A glutamate flanked by nonpolar helical surface marks the binding site on the target, Coil containing protein. The binder is a nanobody.

Target sequence: MNALQIAANPTFQAIAIQEALETLSSDTGIAVTALIEQFPRNLKLQTRVAEMVAKAAEVMAESLNK

Starting nanobody: DVQLVESGGGLVQAGGSLRLSCAASGFSFSNRAMYWGRQAPGKGREWVSGISYNGDSTYYADSVKGRFTISRDNAKNTLYLQMNNLKPEDTALYYCARFSGMSSSRVYWGQGTQVTVSS

In silico complex, binder last:
Amino acid sequence: MNALQIAANPTFQAIAIQEALETLSSDTGIAVTALIEQFPRNLKLQTRVAEMVAKAAEVMAESLNK
Amino acid sequence: DVQLVESGGGLVQAGGSLRLSCAASGFSFSNRAMYWGRQAPGKGREWVSGISYNGDSTYYADSVKGRFTISRDNAKNTLYLQMNNLKPEDTALYYCARFSGMSSSRVYWGQGTQVTVSS
């Protein structure tokens, strides 16, 4: 599976979304459990997380280069 | 300092099993997603499997689904890969990896452990 296929994979995205929420928790001081509860209904949070996940997929793809 | 040390590789006949371990130190393992990658001779590195910080979400490449199982023990700071029904095509150097790209845009790789599957 190439990097773009990995980035589009729903289970891979679930892992990356959790990492993004933990990073936002560390950056903002908001508890990660609170961010998880808000996520399904908070469109601004969803948008920011989607941007972070897209960047993470780029980084993971680039790490495979030898 | 971050250290990832893989072990459990070896020579095994096709159809056999191995369990790989990755001992992690120098960071808060229980707060991080962890991954396995591999590199076969003469080929590029590929992602094999991933697991969320608490184990609730897992990812597998199509070539290993149903044969490999990723797991973690956060109390022991250890990542595992159970590999069953091994095939010669699984011959590779296997690496564990920590993704920290959300803040530093970097993947940390271990030194790897060799798995060789004979036909």

All structures and outcomes here are computed, and experiments might show otherwise. Numbering is sequential along each chain and follows no antibody scheme.

Initially, binder Arg32 forms a salt bridge with that glutamate, target Glu19, while binder Trp47 lies against target Met60 and Leu64. Every mutation is in the binder, and each mutant is compared with the baseline, the best design so far.

## Phe99Pro and Val107Phe

With Phe99Pro and Val107Phe in CDR3, the binder is predicted to underperform the baseline. Phe99 originally contacts target Ala56, Val59 and Met60, and Val107 meets target Ser63. The mutant cannot be placed reliably, so loop distortion by proline is only one possible cause.

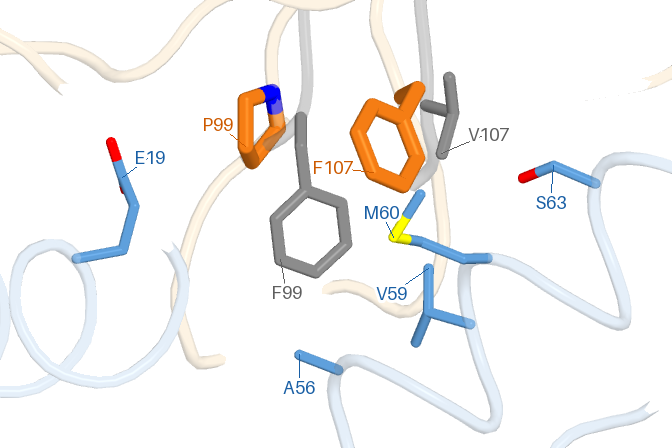
Phe99Pro and Val107Phe, with old side chains gray, new ones orange, and target residues including Val59, Met60 and Ser63 blue. Only one of the repeated predictions is pictured each time, with dashes for its possible hydrogen bonds; only those that persist from model to model count as bonds in the text.

## Ala33Val and Ser105Gly

Ala33Val with Ser105Gly is expected to be detrimental to binding relative to the baseline. In CDR1, the Ala33 backbone hydrogen-bonds to target Glu19, whereas Ser105 in CDR3 only grazes the target. A branched valine might disturb that bond, but the mutant's position is too uncertain to tell.

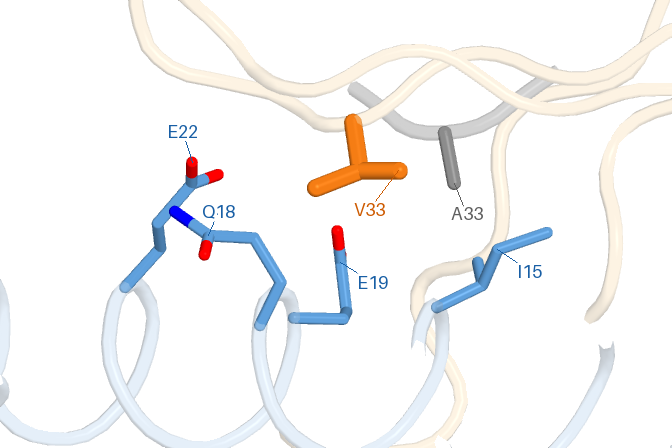
Ala33Val beside target Ile15, Gln18, Glu19 and Glu22.

## Ser57Gly and Thr58Ser

The computed outcome for Ser57Gly with Thr58Ser, against the baseline, is a loss. In CDR2, Ser57 rests on target Ile15, and Thr58 skims target Thr11 and Ile15. No dependable arrangement emerges for the mutant; glycine may remove a contact and loosen the loop.

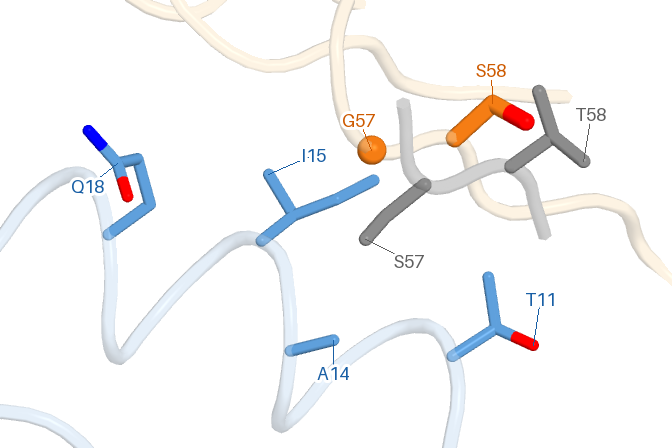
Ser57Gly and Thr58Ser near target Thr11, Ala14 and Ile15.

## Asn54Asp and Ser105Gly

The binder with Asn54Asp and Ser105Gly matches the baseline in predicted binding and is not kept. Position 54 loses a faint contact with target Gln18, and Gly105 still grazes target Val59 but no longer Lys55. Both positions seem peripheral here, although binder Ser52 also loses its hydrogen bond to target Gln18.

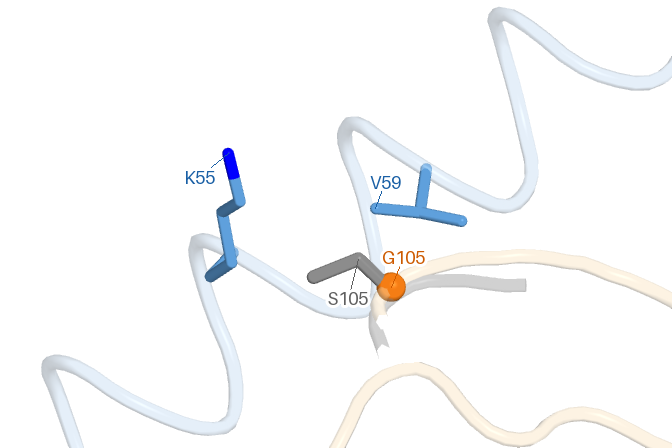
Ser105Gly beside target Lys55 and Val59.

## Asn31Lys and Tyr35Trp

The modelled affinity of the CDR1 mutant carrying Asn31Lys and Tyr35Trp is higher than the baseline's. Tyr35 reaches only target Met60, whereas the larger indole spans target Phe12, Ile15 and Met60, plausibly burying more nonpolar surface. Position 31 shifts its light contact from target Glu19 to Glu22, whose charge suits lysine. Both mutations carry forward.

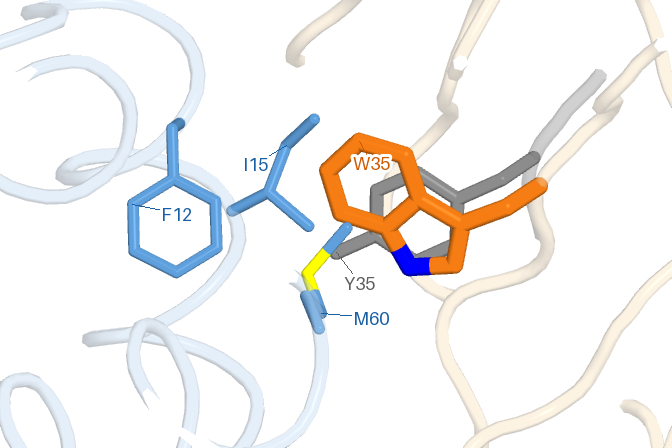
Tyr35Trp with target Phe12, Ile15 and Met60.

## Gly50Trp and Met102Val

Gly50Trp with Met102Val is expected to leave the strength of the complex about unchanged. In CDR2, Trp50 gains target Met1, Asn9 and Phe12. In CDR3, the shorter Val102 keeps target Ala20, Thr23 and Met52 but releases Ala16 and Glu19. Hydrogen bonds to target Gln18 also disappear, so gains and losses may cancel. The baseline stands.

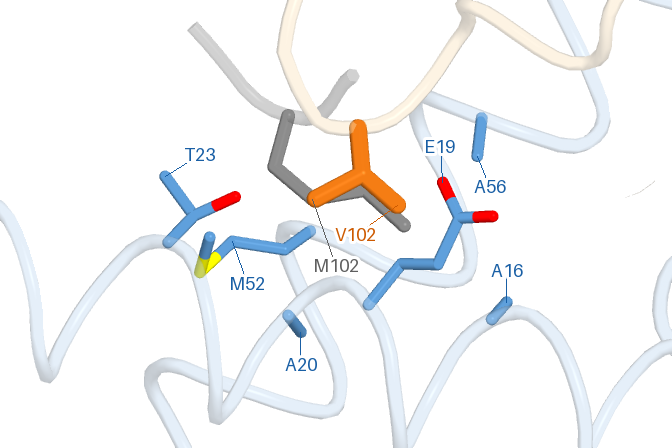
Met102Val among target Ala16, Glu19, Ala20, Thr23 and Met52.

## Tyr53Thr and Ser103Gln

With Tyr53Thr and Ser103Gln in place, the binder is predicted to outbind the baseline. Tyr53 in CDR2 simply leans on target Gln18, while threonine hydrogen-bonds to it and also contacts target Glu19. In CDR3, Ser103 grazes target Thr23, but the longer glutamine hydrogen-bonds to target Asp27. Either polar pairing could contribute, and both mutations are kept.

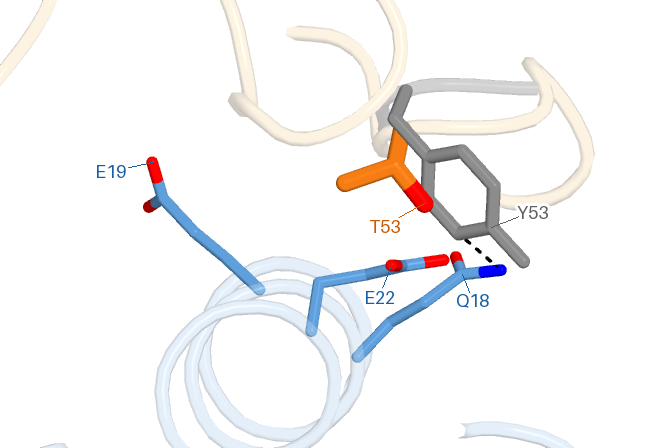
Tyr53Thr beside target Gln18, Glu19 and Glu22.

## Met102Asn and Ser105Asn

Met102Asn with Ser105Asn is computed to be roughly neutral for binding. Position 102 trades target Glu19, Ala20, Met52 and Ala56 for Thr23, and binder Gln103 loses its bond to target Asp27. Asn105 turns a glancing contact with target Lys55 into a hydrogen bond, which may compensate. Neither mutation is retained.

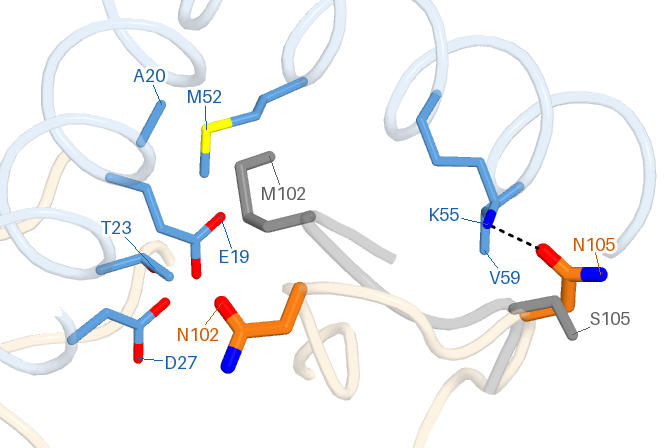
Met102Asn and Ser105Asn near target Thr23, Met52 and Lys55.

## Ile51Tyr and Ser52Leu

For Ile51Tyr with Ser52Leu, the predicted outcome against the baseline is a large loss. Ile51 only brushes target Ile15, but Ser52 sits against it and hydrogen-bonds to target Gln18. Leucine lacks the hydroxyl, and both replacements could crowd CDR2, though there is no trustworthy mutant complex to confirm this.

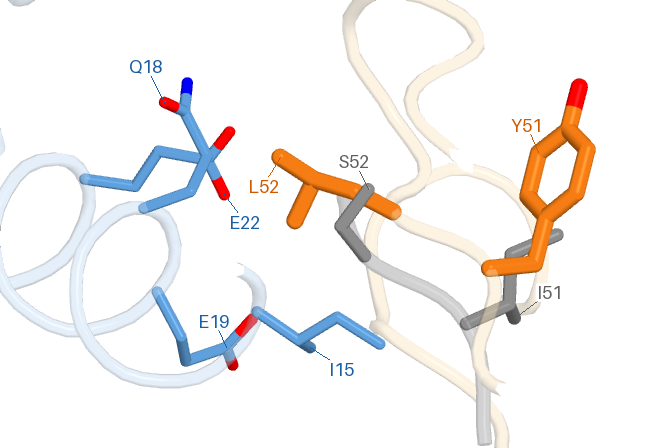
Ile51Tyr and Ser52Leu near target Ile15 and Gln18.

## Trp35Ala and Asn54Ile

The binder with Trp35Ala and Asn54Ile falls far below the baseline in modelled binding. Alanine gives up the indole's contacts with target Phe12, Ile15 and Met60, and isoleucine loses the hydrogen bond that Asn54 now makes to target Gln18. Binder Phe99 picks up target Phe12 and Ile15, apparently without making up the difference.

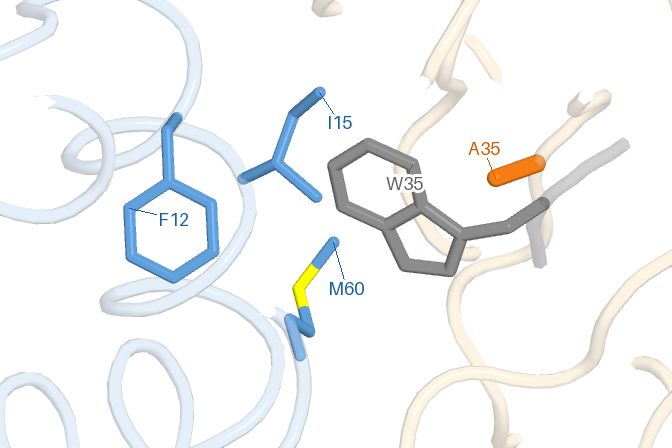
Trp35Ala with target Phe12, Ile15 and Met60.

## Trp35Tyr and Thr53Tyr

With the reversions Trp35Tyr and Thr53Tyr, predicted affinity is far lower than the baseline's. Tyr35 retains target Met60 but loses Phe12 and Ile15, suggesting that a smaller aromatic ring cannot span this patch. Tyr53 contacts target Gln18 and Glu22 without threonine's hydrogen bond, so it may share responsibility.

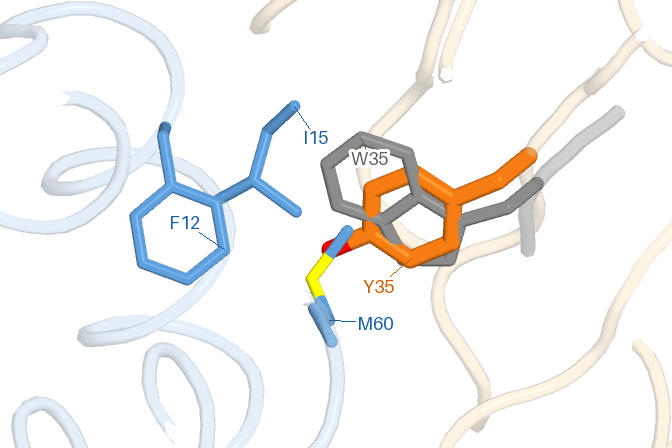
Trp35Tyr with target Phe12, Ile15 and Met60.

## Ser57Val and Thr58Ser

Ser57Val with Thr58Ser is expected to strengthen the complex. Valine settles against target Ala14 and Ile15, which Ser57 only skims in this baseline, while position 58 stays marginal. Thr58Ser also accompanies the earlier loss with glycine, which points tentatively to valine's nonpolar bulk. Binder Asp56 replaces Asn54 as a hydrogen-bond partner for target Gln18. Both mutations join the baseline.

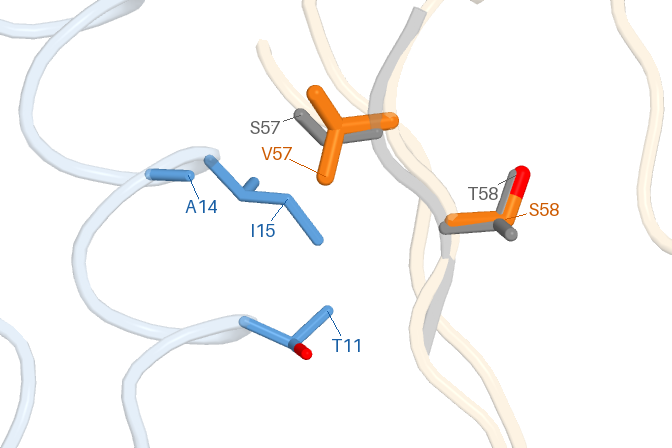
Ser57Val and Thr58Ser beside target Thr11, Ala14 and Ile15.

## Lys31Asp and Ser58Thr

With Lys31Asp and Ser58Thr, the modelled binder appears to underperform the baseline. Lys31 by now lies along target Glu22 and hydrogen-bonds to target Ser26. Aspartate loses these contacts and puts a negative charge near that glutamate, making repulsion a likely cause. Position 58 keeps the same faint contacts.

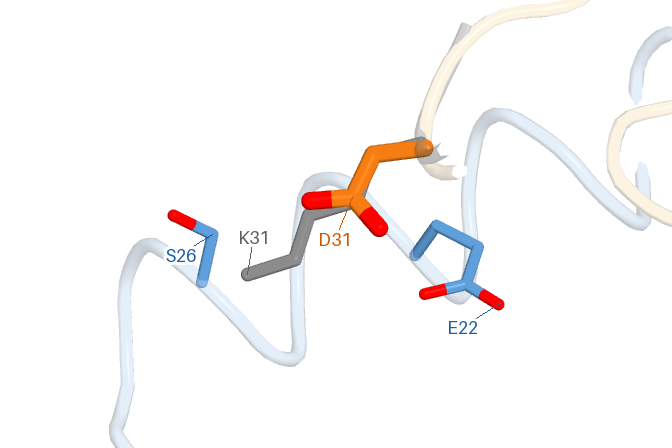
Lys31Asp beside target Glu22 and Ser26.

## Val57Ala and Phe99Asn

Val57Ala with Phe99Asn is predicted to be about neutral relative to the baseline, which stays. Alanine largely withdraws from target Ala14 and Ile15, and Asn99 keeps target Met60 but loses Ala56 and Val59. Although binder Arg45 regains target Leu64, the contacts do not clearly explain this tolerance.

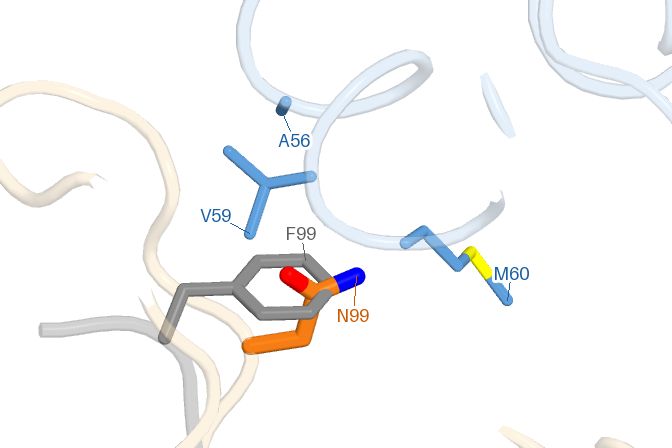
Phe99Asn with target Ala56, Val59 and Met60.

## Phe99Leu and Ser100Ala

The computed outcome for Phe99Leu with Ser100Ala is a gain over the baseline. Leucine holds target Ala56 and Val59 but releases Met60, and position 100 has no lasting target contact before or after. Binder Arg45, Gln103 and Val107 gain target Leu64, Met52 and Ser63, respectively, so the benefit may come indirectly from a reseated CDR3. Both mutations carry forward.

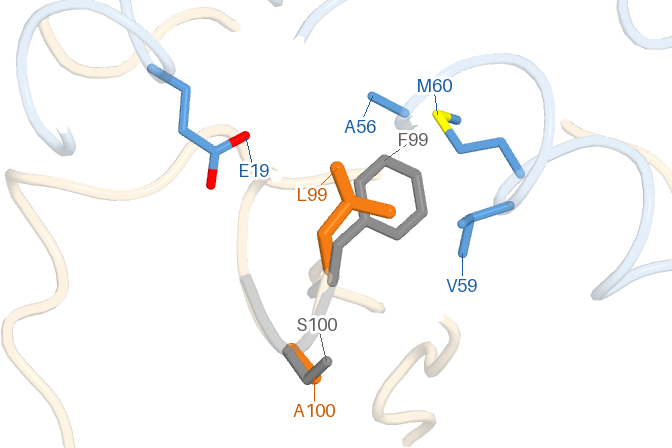
Phe99Leu and Ser100Ala near target Ala56, Val59 and Met60.

## Gly50Ser and Leu99Ile

The binder with Gly50Ser and Leu99Ile is predicted to underperform the baseline by a wide margin. Ile99 exchanges close contact with target Ala56 and Val59 for glancing ones, and position 50 remains marginal. Binder Trp35 loses target Phe12 and Ile15, and binder Trp47 loses its hydrogen bond to the target Met60 backbone. Since position 50 accepts tryptophan in an earlier mutant, isoleucine's branching near the backbone is a plausible but unisolated cause.

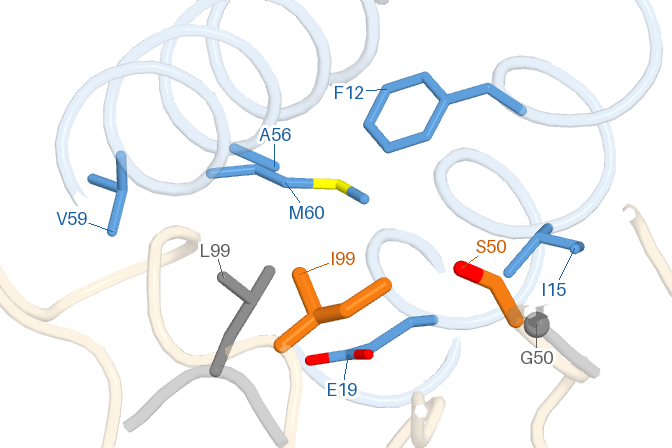
Gly50Ser and Leu99Ile among target Phe12, Ile15, Ala56 and Met60.

## Ile51Arg and Ser105Thr

The modelled affinity with Ile51Arg and Ser105Thr is about the same as the baseline's. Before and after, position 51 only brushes target Ile15, and position 105 skims target Lys55 and Val59. Such slight involvement probably explains the tolerance, and neither mutation is kept.

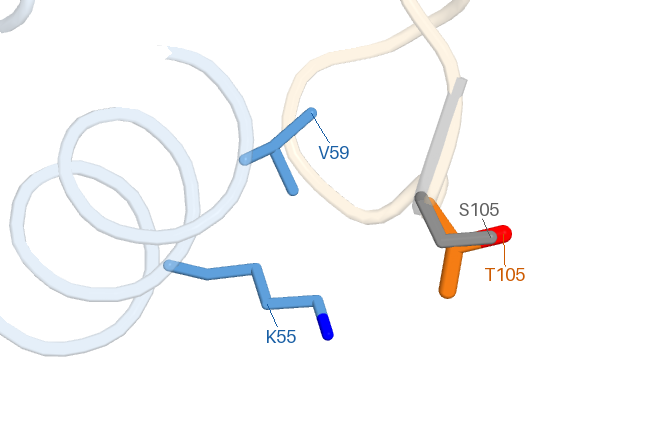
Ser105Thr beside target Lys55 and Val59.

## The resulting design

The best design combines Asn31Lys, Tyr35Trp, Tyr53Thr, Ser57Val, Thr58Ser, Phe99Leu, Ser100Ala and Ser103Gln. It is predicted to bind far better than the starting nanobody, with a confidently modelled interface.

Final sequence: DVQLVESGGGLVQAGGSLRLSCAASGFSFSKRAMWWGRQAPGKGREWVSGISTNGDVSYYADSVKGRFTISRDNAKNTLYLQMNNLKPEDTALYYCARLAGMQSSRVYWGQGTQVTVSS

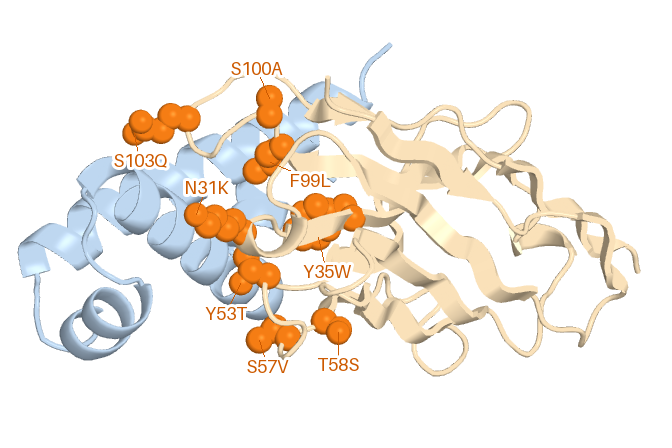
The final complex, with the target pale blue, the binder pale orange and side chains that differ from the start as orange spheres.

The predictions favor a binder that covers the target's nonpolar surface and pairs with the polar residues beside it, though paired mutations leave individual contributions uncertain. Binder Trp35 spans target Phe12, Ile15 and Met60, supported by the unvaried framework Trp47 and by aliphatic side chains at 57 and 99. On the polar side, binder Lys31 and Arg32 complement target Glu22 and Glu19, while small hydroxyl side chains at 52 and 53 suit the surroundings of target Gln18. Binder positions 102 and 105 appear more permissive.

The changes to avoid are those accompanying predicted losses: a smaller residue at 35, negative charge at 31, added bulk at 33, 52 or 53, glycine at 57, and proline or isoleucine at 99.